Mutating a nanobody against a bacterial reactive intermediate/imine deaminase

Target deaminase: MRTLVLAAMLAGLPAQAALADDRDASEKAESEIVFHTTEAAKKAGFPFSKAVEADGWIFLSGELGIKEGSGLVPGGIAPETRQTMLNIRQTLADQGLGMDRIVKCTAFLADMAEWPAFNTVYKEFFKDNYPARSALGASGLALNARVEIECIARR

Starting nanobody: QVQLQESGGGLVQAGSSLRLACAATGSSISMYDMGWYRQAPGKQRGMVAIIVFLVLRAYADSVKGRFTISRDNAKNTVYLQMNSLKPEDTATYYCHAEPTVKNRRSEDDYNYWGQGTQVTVSS

Predicted starting complex, target first:
């Protein structure tokens, strides 16, 4: 088919390629999306999932340095970064995944002067490769946190 | 599967405090959104307090400022601290767990309940 479309004078090829592309897009649109959330979270009005999975991509909600049972960990950027990364690691572990499956993170810092201290802790969580990353200053974060990190993983 | 056992209920006077505990076995509570619900005679079971996504808390308006939900992963236990109790807090209190990670087969979305503990607040 593609060889005939190429041989069919390039002028006709776009129509056949468009049809094939439409079928591929249709099959992709039928892919399941899994929302990792609960009815309790929805009824409480939290307008986000813990994670969403589509086509083997896992999109994590942003995490803060909150430790269960105690809230935001004390001590500023270094302990908060560590706890944030531990929370990300736990969310991936619940999906059966390691930190090596992360392909992208975005880090929001309350103060960009804290970038070097953030990096020191952040890099402890990766062994062979670092994910793609954006890191930027924000005017404020929930709970007056020093850092928030969101990541994307590949199953 | 997680199994849930409530304790700490009883008969108390208005203005008193109680602490309910929900001990979990069979699975770690860290895999679940945890909550306390209550049902008074003739009423529907309603949310009292929840912890979702490990750390986010929400409360029914009627208990905000008086009740606090917490968890202790080392003891695999969720607590409800109930202060300034009122007669309208009288109910059977149930512990609830719902797994946060969903099974892709979609049929295995389990809700787990304890047997309940009675709280009675007299004037």
């Amino acid at each position: 088919m593609r060889t005939l479309v190429l041989a069919a004078m390039l002028a006709g090829l776009p129509a056949q390629a468009a049809l094939a592309d439409d079928r591929d897009a249709s099959e992709k649109a039928e892919s399941e999306i899994v929302f990792h959330t609960t009815e309790a979270a929805k009824k409480a009005g939290f307008p986000f999932s813990k994670a969403v999975e589509a086509d083997g991509w896992i999109f994590l909600s942003g995490e803060l340095g909150i430790k269960e049972g105690s809230g935001l960990v004390p001590g500023g950027i270094a302990p908060e970064t560590r706890q944030t990364m531990l929370n990300i690691r736990q969310t991936l572990a619940d999906q059966g995944l390691g930190m090596d499956r992360i392909v992208k993170c975005t880090a929001f810092l309350a103060d960009m002067a804290e970038w070097p201290a953030f990096n020191t802790v952040y890099k402890e969580f990766f062994k062979d490769n670092y994910p793609a990353r954006s890191a930027l200053g924000a005017s404020g974060l929930a709970l007056n946190a020093r850092v928030e990190i969101e990541c994307i993983a590949r199953r | 599967q997680v199994q849930l056992q409530e304790s700490g209920g009883g008969l108390v006077q208005a203005g008193s405090s109680l602490r309910l505990a929900c001990a979990a076995t069979g699975s770690s509570i860290s895999m679940y959104d945890m909550g306390w619900y209550r049902q008074a005679p003739g009423k529907q079971r309603g949310m009292v307090a929840i912890i979702v996504f490990l750390v986010l808390r929400a409360y029914a308006d009627s208990v905000k400022g008086r009740f606090t939900i917490s968890r202790d992963n080392a003891k695999n236990t969720v607590y409800l601290q109930m202060n300034s109790l009122k007669p309208e807090d009288t109910a059977t209190y149930y512990c609830h767990a719902e797994p946060t990670v969903k099974n892709r087969r979609s049929e295995d979305d389990y809700n787990y309940w304890g047997q309940g503990t009675q709280v009675t607040v007299s004037s």

The site centred on target residues His36 to Lys50, including a short helix and the loop aromatics Phe46 and Phe48, with Ile66, Glu68, Asp94 and Gln95 also involved. The binder's CDR2 covered the aromatics, while its CDR3 hydrogen-bonded along target His36 to Glu39. All structures and binding outcomes here were computed, not measured. Each mutant was built on the baseline, the best design so far, and compared with it.

The first mutant was A58M+V101T. Binder Ala58 had rested on target Phe46, and Val101 on target Asp94 and Gln95. Taken together, the mutations appeared to disfavor predicted binding strongly and were dropped. No reliable pose emerged, so contacts could not explain the loss.

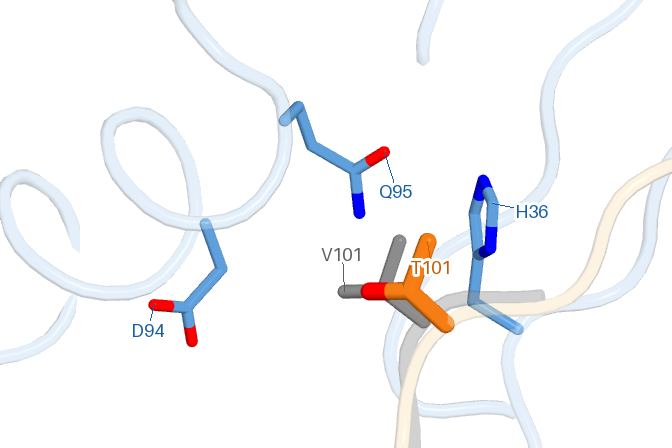
V101T overlaid on the earlier pose near target His36, Asp94 and Gln95, with the old side chain gray, the new one orange and target residues blue. In every panel, a dashed line is a polar contact in that particular model; some don't hold up in repeat predictions, and the text doesn't count them.

Next came L54F+L56Y+R104Y. Binder Leu56 had packed against target Phe46 and Phe48, while Leu54 grazed target Glu68 and Arg104 grazed target Glu32, Val34 and Glu53. With these mutations, predicted binding weakened sharply. The binder could not be placed with confidence, and the baseline stayed.

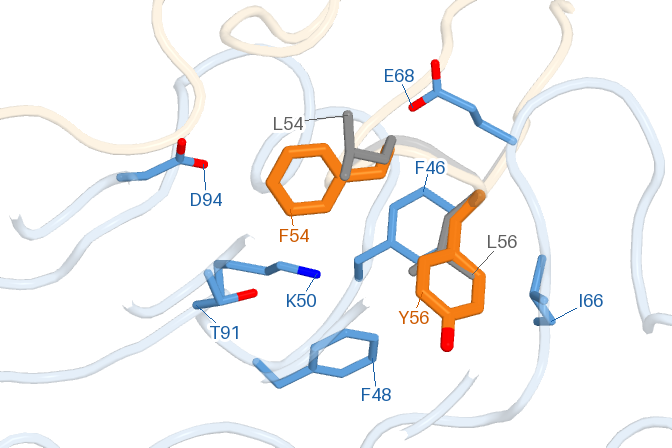
L56Y and L54F overlaid on the earlier pose, with target Phe46, Phe48 and Glu68.

The binder was then altered by M31N+V55I+A58V. Its Met31 had lacked a steady partner, Val55 had touched target Ile66 and Glu68, and Ala58 target Phe46. Its modelled grip was greatly loosened. The pose was too uncertain to suggest a cause.

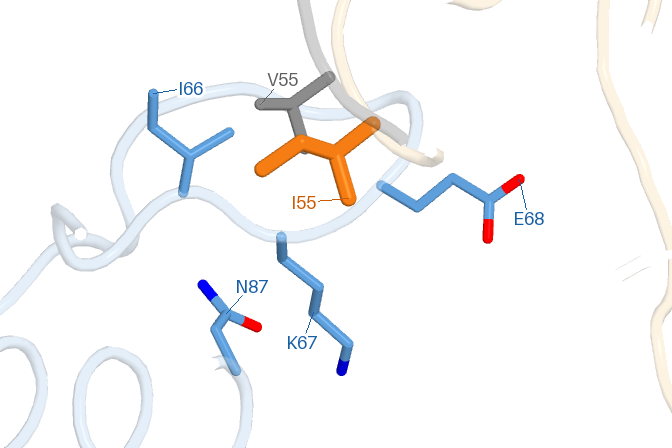
V55I beside target Ile66, Lys67 and Glu68.

F53W+V55F enlarged two CDR2 residues. Binder Phe53 had nestled among target Thr37, Ala41, Phe48, Ser49 and Lys50, with Val55 against target Ile66 and Glu68. Relative to the baseline, the mutant was predicted to bind far worse. It gave no dependable pose, and neither mutation could be blamed alone.

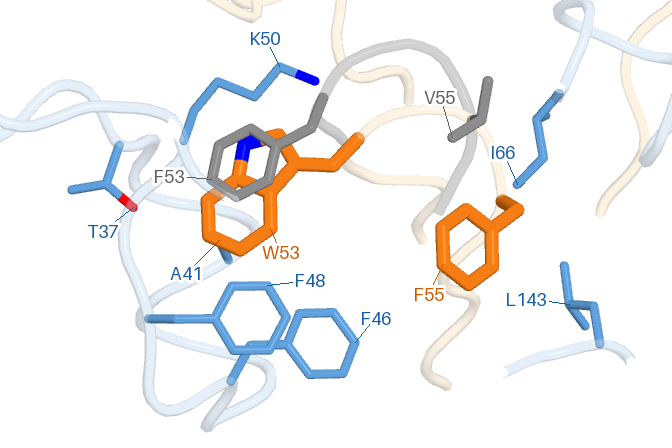
F53W and V55F with target Thr37, Phe46, Phe48, Lys50 and Ile66.

D33I+R57F replaced binder Asp33, which had hydrogen-bonded to target Thr38, and Arg57, which had brushed target Phe46 and Gly69. The pair was expected to weaken the complex severely, so the starting design remained the baseline. Isoleucine cannot make a side-chain hydrogen bond, a plausible cost, but there was no trustworthy pose to check.

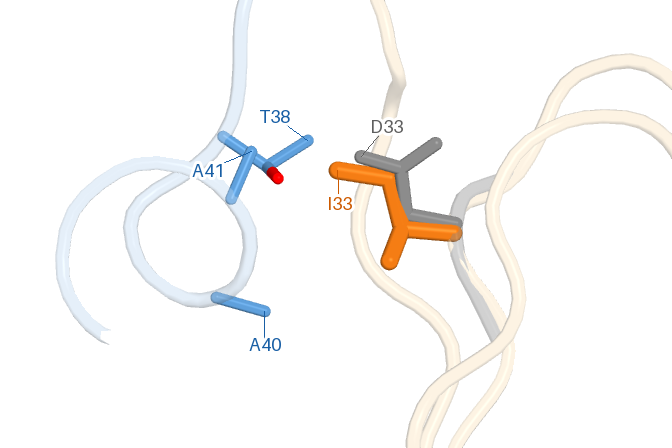
D33I overlaid on the earlier pose near target Thr38, Ala40 and Ala41.

T100I changed a CDR3 threonine that had lain against target Lys50 and shared a backbone hydrogen bond with target Thr37. Taken on its own, it appeared to favor predicted binding and became the baseline. Both contacts persisted, while binder Glu98 gained packing on target Glu39 and binder Val52 lost target Ala40. Isoleucine may have better suited the nonpolar stem of the lysine.

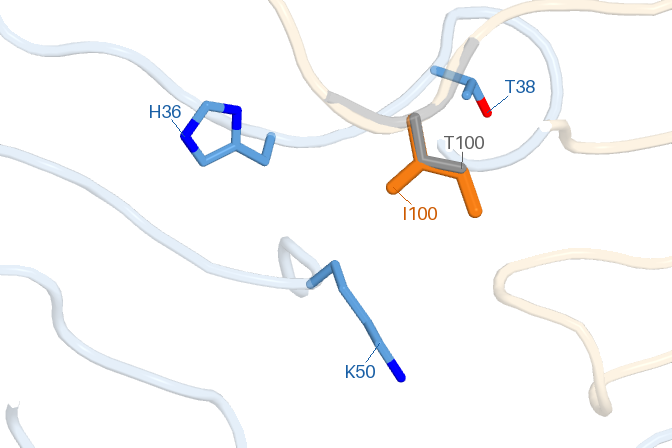
T100I with target His36, Thr38 and Lys50.

M31A+V101F followed. In this baseline, binder Met31 had leaned on target Asp94, and Val101 had only skimmed target His36, Asp94 and Gln95. With the pair, predicted binding improved, and both were kept. Phe101 packed against all three, plus target Lys50 and Thr91, while Ala31 retained target Asp94. The ring probably filled space that valine left open, though its effect was not isolated.

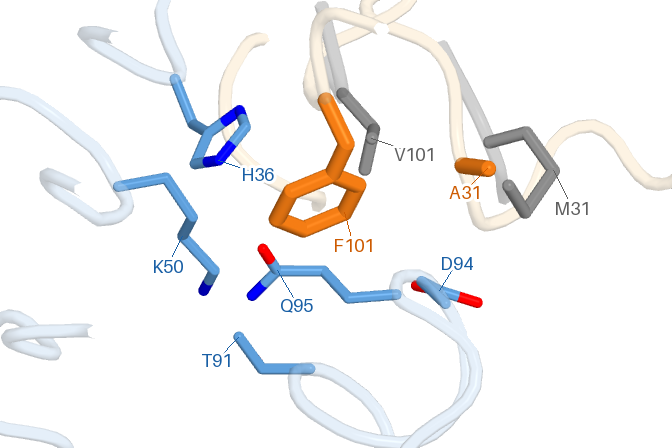
V101F and M31A with target His36, Lys50, Thr91, Asp94 and Gln95.

The binder was next altered by I100N+K102Q. Its Ile100 had contacted target Thr37 and Lys50, and Lys102 had hydrogen-bonded to target His36 and Thr37. Its computed grip was much loosened, and the pair was discarded. No clear pose remained, so lost nonpolar packing or charge could only be suspected.

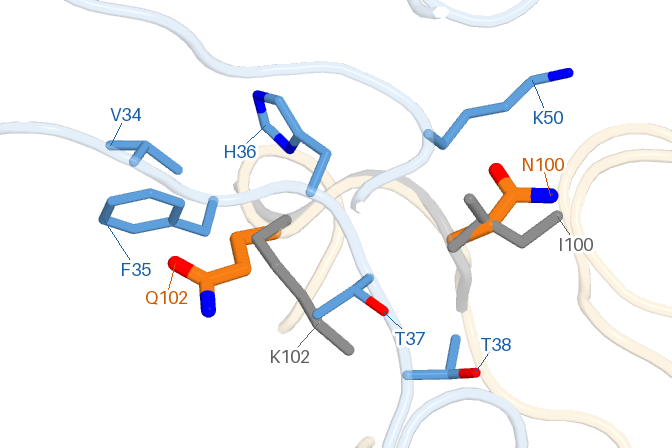
K102Q and I100N near target His36, Thr37, Thr38 and Lys50.

In A31G+L56F+R57Q, binder Ala31 had sat on target Asp94, Leu56 on target Phe46 and Phe48, and Arg57 had scarcely reached target Phe46 and Gly69. Relative to the baseline, predicted binding was about the same, and the mutant was not adopted. Phe56 kept both aromatic partners and Gln57 hydrogen-bonded to the target Gly69 backbone, but Gly31 made little contact and binder Asn73 lost target Glu68. Gains and losses may have cancelled.

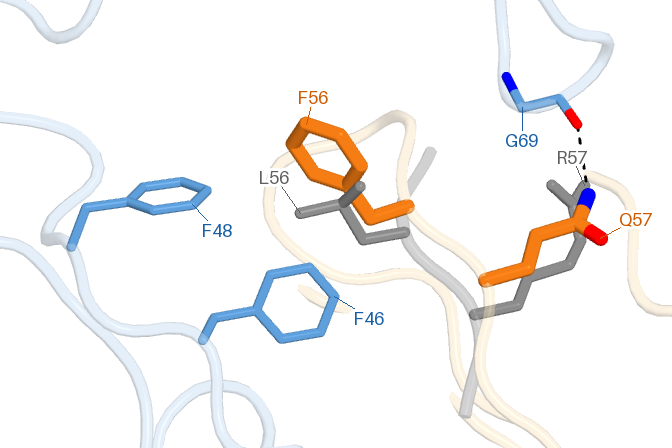
L56F and R57Q with target Phe46, Phe48 and Gly69.

V55W+R57S replaced binder Val55, still against target Ile66 and Glu68, and the loosely engaged Arg57. The pair was expected to strengthen the complex and was carried forward. Trp55 spanned target Ile66 and Leu143, whereas Ser57 merely brushed target Phe46. Added hydrophobic burial may have outweighed two drawbacks at target Glu68: a lost hydrogen bond from binder Asn73 and the nearby like charge of binder Asp72.

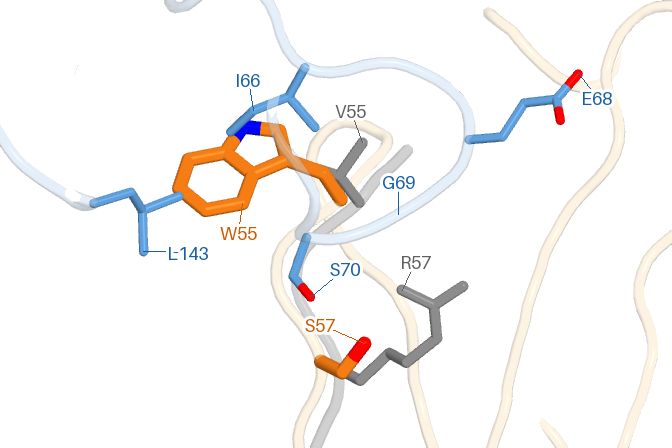
V55W and R57S with target Ile66, Glu68, Gly69 and Leu143.

Then came S30T+L54N+L56F. Binder Ser30 had hydrogen-bonded to target Gln90 and Asp94, Leu54 had grazed target Lys50 and Gly69, and Leu56 had covered target Phe46 and Phe48. Taken as a set, the mutations appeared to favor predicted binding and joined the baseline. Thr30 kept both bonds, Asn54 stayed peripheral, and Phe56 lay on target Ala44 and Phe46. Binder Phe53 and Trp55 also reached target Phe46, although Trp55 left target Leu143. This aromatic cluster plausibly helped, but L56F had also been in a neutral mutant and could not take sole credit.

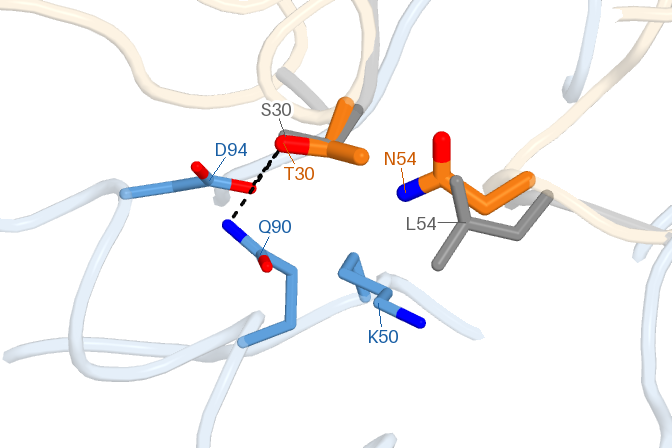
S30T and L54N with target Lys50, Gln90 and Asp94.

F53N put a small amide in place of the binder ring enclosed by target Thr37, Ala41, Phe46, Phe48, Ser49 and Lys50. With F53N, predicted binding weakened, so phenylalanine stayed. Asn53 held only target Phe46, suggesting that this pocket needed filling.

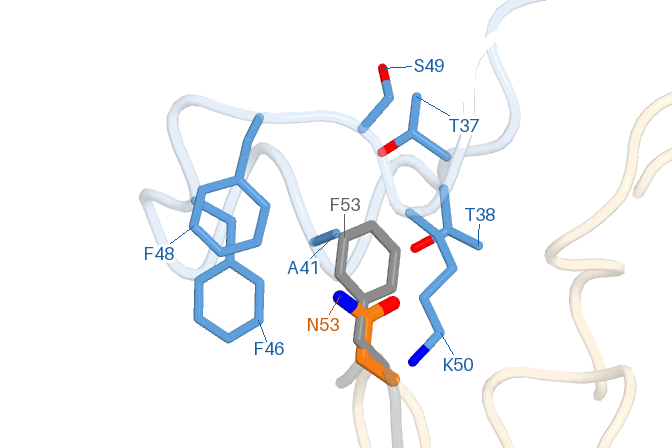
F53N among target Thr37, Ala41, Phe46, Phe48 and Lys50.

The binder was altered by F53I+K102A, changing the same ring and the lysine bonded to target His36 and Thr37. Its modelled grip was thereby greatly loosened. The pose shifted, Ile53 kept only target Lys50, and Ala102 made neither hydrogen bond. Hydrophobicity alone seemed insufficient at position 53, though losing the lysine may have contributed.

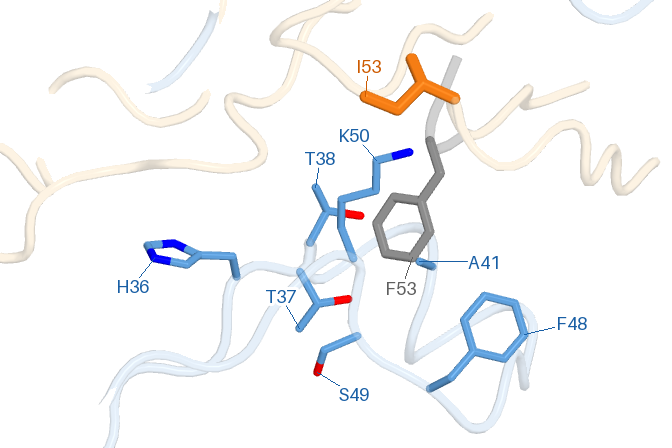
F53I near target Thr37, Ala41, Phe48 and Lys50.

F53W+A58L enlarged the pocket residue and binder Ala58, which by then had no steady contact. Relative to the baseline, the mutant was predicted to bind better and replaced it. Trp53 kept every pocket partner, and Leu58 reached target Lys43. Binder Phe101 traded target Lys50 and Asp94 for Ala51 and Ile58, while binder Ile100 lost its backbone bond. More nonpolar packing was a likely reason. Both positions had been enlarged in earlier, poorer mutants, so the surrounding sequence apparently mattered.

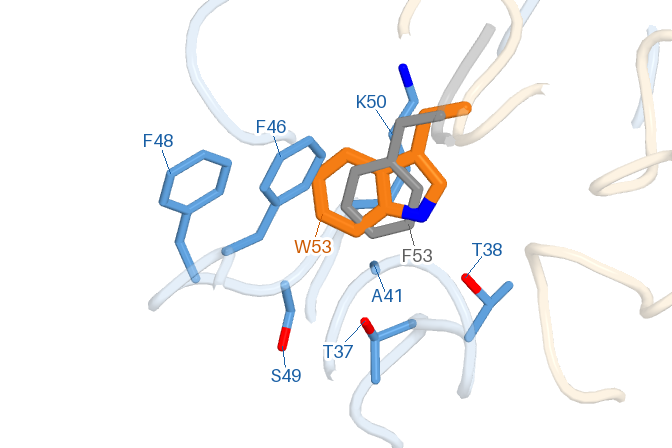
F53W among target Thr37, Ala41, Phe46, Phe48, Ser49 and Lys50.

In N54L+I100G+R104G, binder Asn54 had skimmed target Glu68, Ile100 had pressed on target Thr38 and Lys50, and Arg104 on target Val34. The set was expected to weaken the complex greatly and was dropped. In a shifted pose, Leu54 engaged target Glu68 and Gly69, but the glycines made little contact and binder Thr30 lost its hydrogen bonds. Two glycines probably cost CDR3 both packing and rigidity.

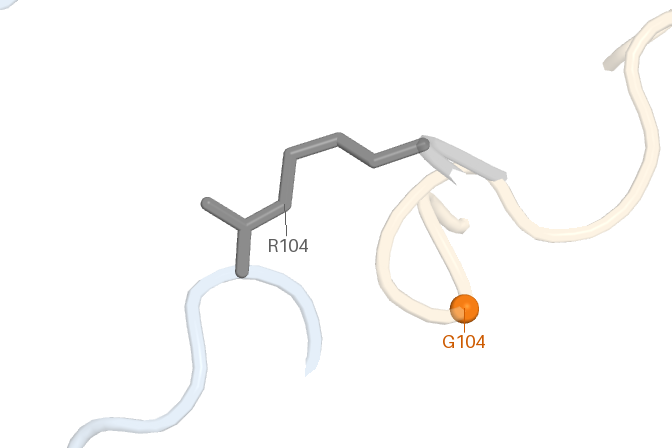
R104G with the old binder overlaid on the new pose and no target residue near enough to draw.

W55V+F101H replaced binder Trp55, on target Phe46 and Ile66, and Phe101, on target His36, Ala51, Ile58, Thr91 and Gln95. Together they appeared to disfavor predicted binding strongly. Val55 kept only target Ile66, His101 touched just target His36, Asp94 and Gln95, and CDR1 lost its hydrogen bonds to target Asp94. Smaller or more polar side chains likely covered these surfaces poorly.

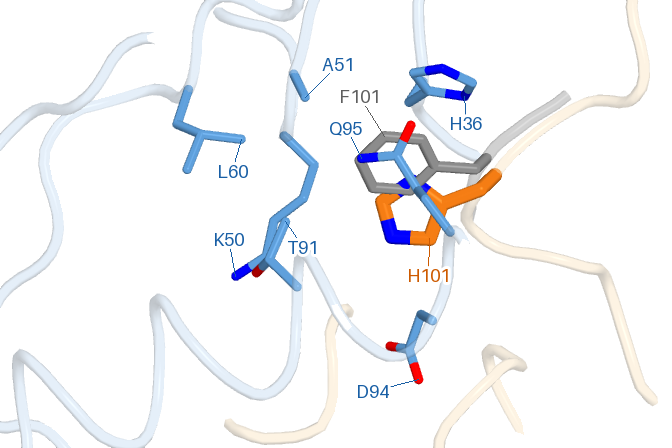
F101H with target His36, Ala51, Thr91, Asp94 and Gln95.

I51V shortened a binder residue that had rested on target Glu68. With I51V, predicted binding held steady, and isoleucine was retained. Val51 hardly reached the glutamate, suggesting that this contact mattered little.

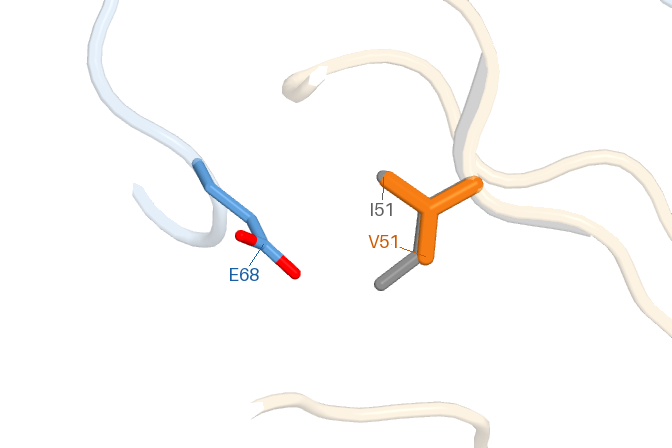
I51V beside target Glu68.

The binder was altered by R104P, where arginine had lain against target Val34. Its computed grip stayed about as it was, and the baseline was kept. Pro104 packed against target Glu32 and Val34, so positive charge seemed unnecessary there.

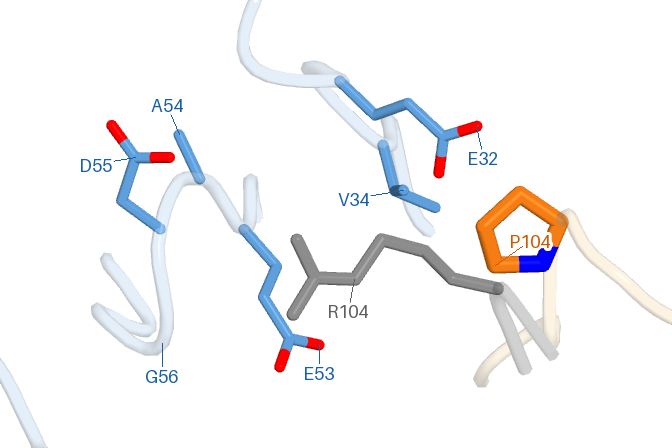
R104P near target Glu32, Val34 and Glu53.

The best design carried S30T+M31A+F53W+L54N+V55W+L56F+R57S+A58L+T100I+V101F. It had a confidently modelled interface and was predicted to bind far better than the start.

Final nanobody: QVQLQESGGGLVQAGSSLRLACAATGSSITAYDMGWYRQAPGKQRGMVAIIVWNWFSLYADSVKGRFTISRDNAKNTVYLQMNSLKPEDTATYYCHAEPIFKNRRSEDDYNYWGQGTQVTVSS

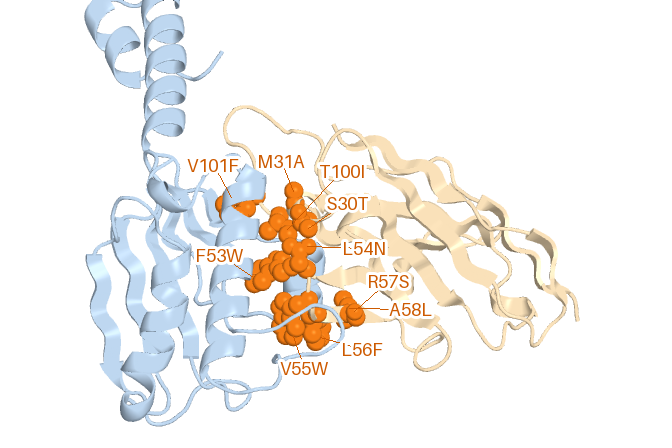
The final complex, with the target pale blue, the binder pale orange and side chains that differ from the start as orange spheres.

Overall, the predictions favored large aromatics in CDR2: tryptophan or phenylalanine at binder position 53 to fill the pocket beside target Phe48, and Trp55 and Phe56 around target Phe46. In CDR3 they favored nonpolar Ile100 against target Lys50 and Phe101 between target His36 and Gln95. Only positions 53 and 100 among these were tested by single mutations. Polar contacts surrounded this packing: binder Thr30 with target Gln90 and Asp94, Asp33 with target Thr38, Glu98 with target Glu39, Lys102 with target His36 and Thr37, and a salt bridge from framework Arg71 to target Glu68. Binder position 51 tolerated valine, and 104 tolerated proline. The predictions argued against removing the ring at 53 and, on evidence from combined mutations, against shrinking 55, placing asparagine or glycine at 100, making 101 polar, or replacing Asp33 or Lys102.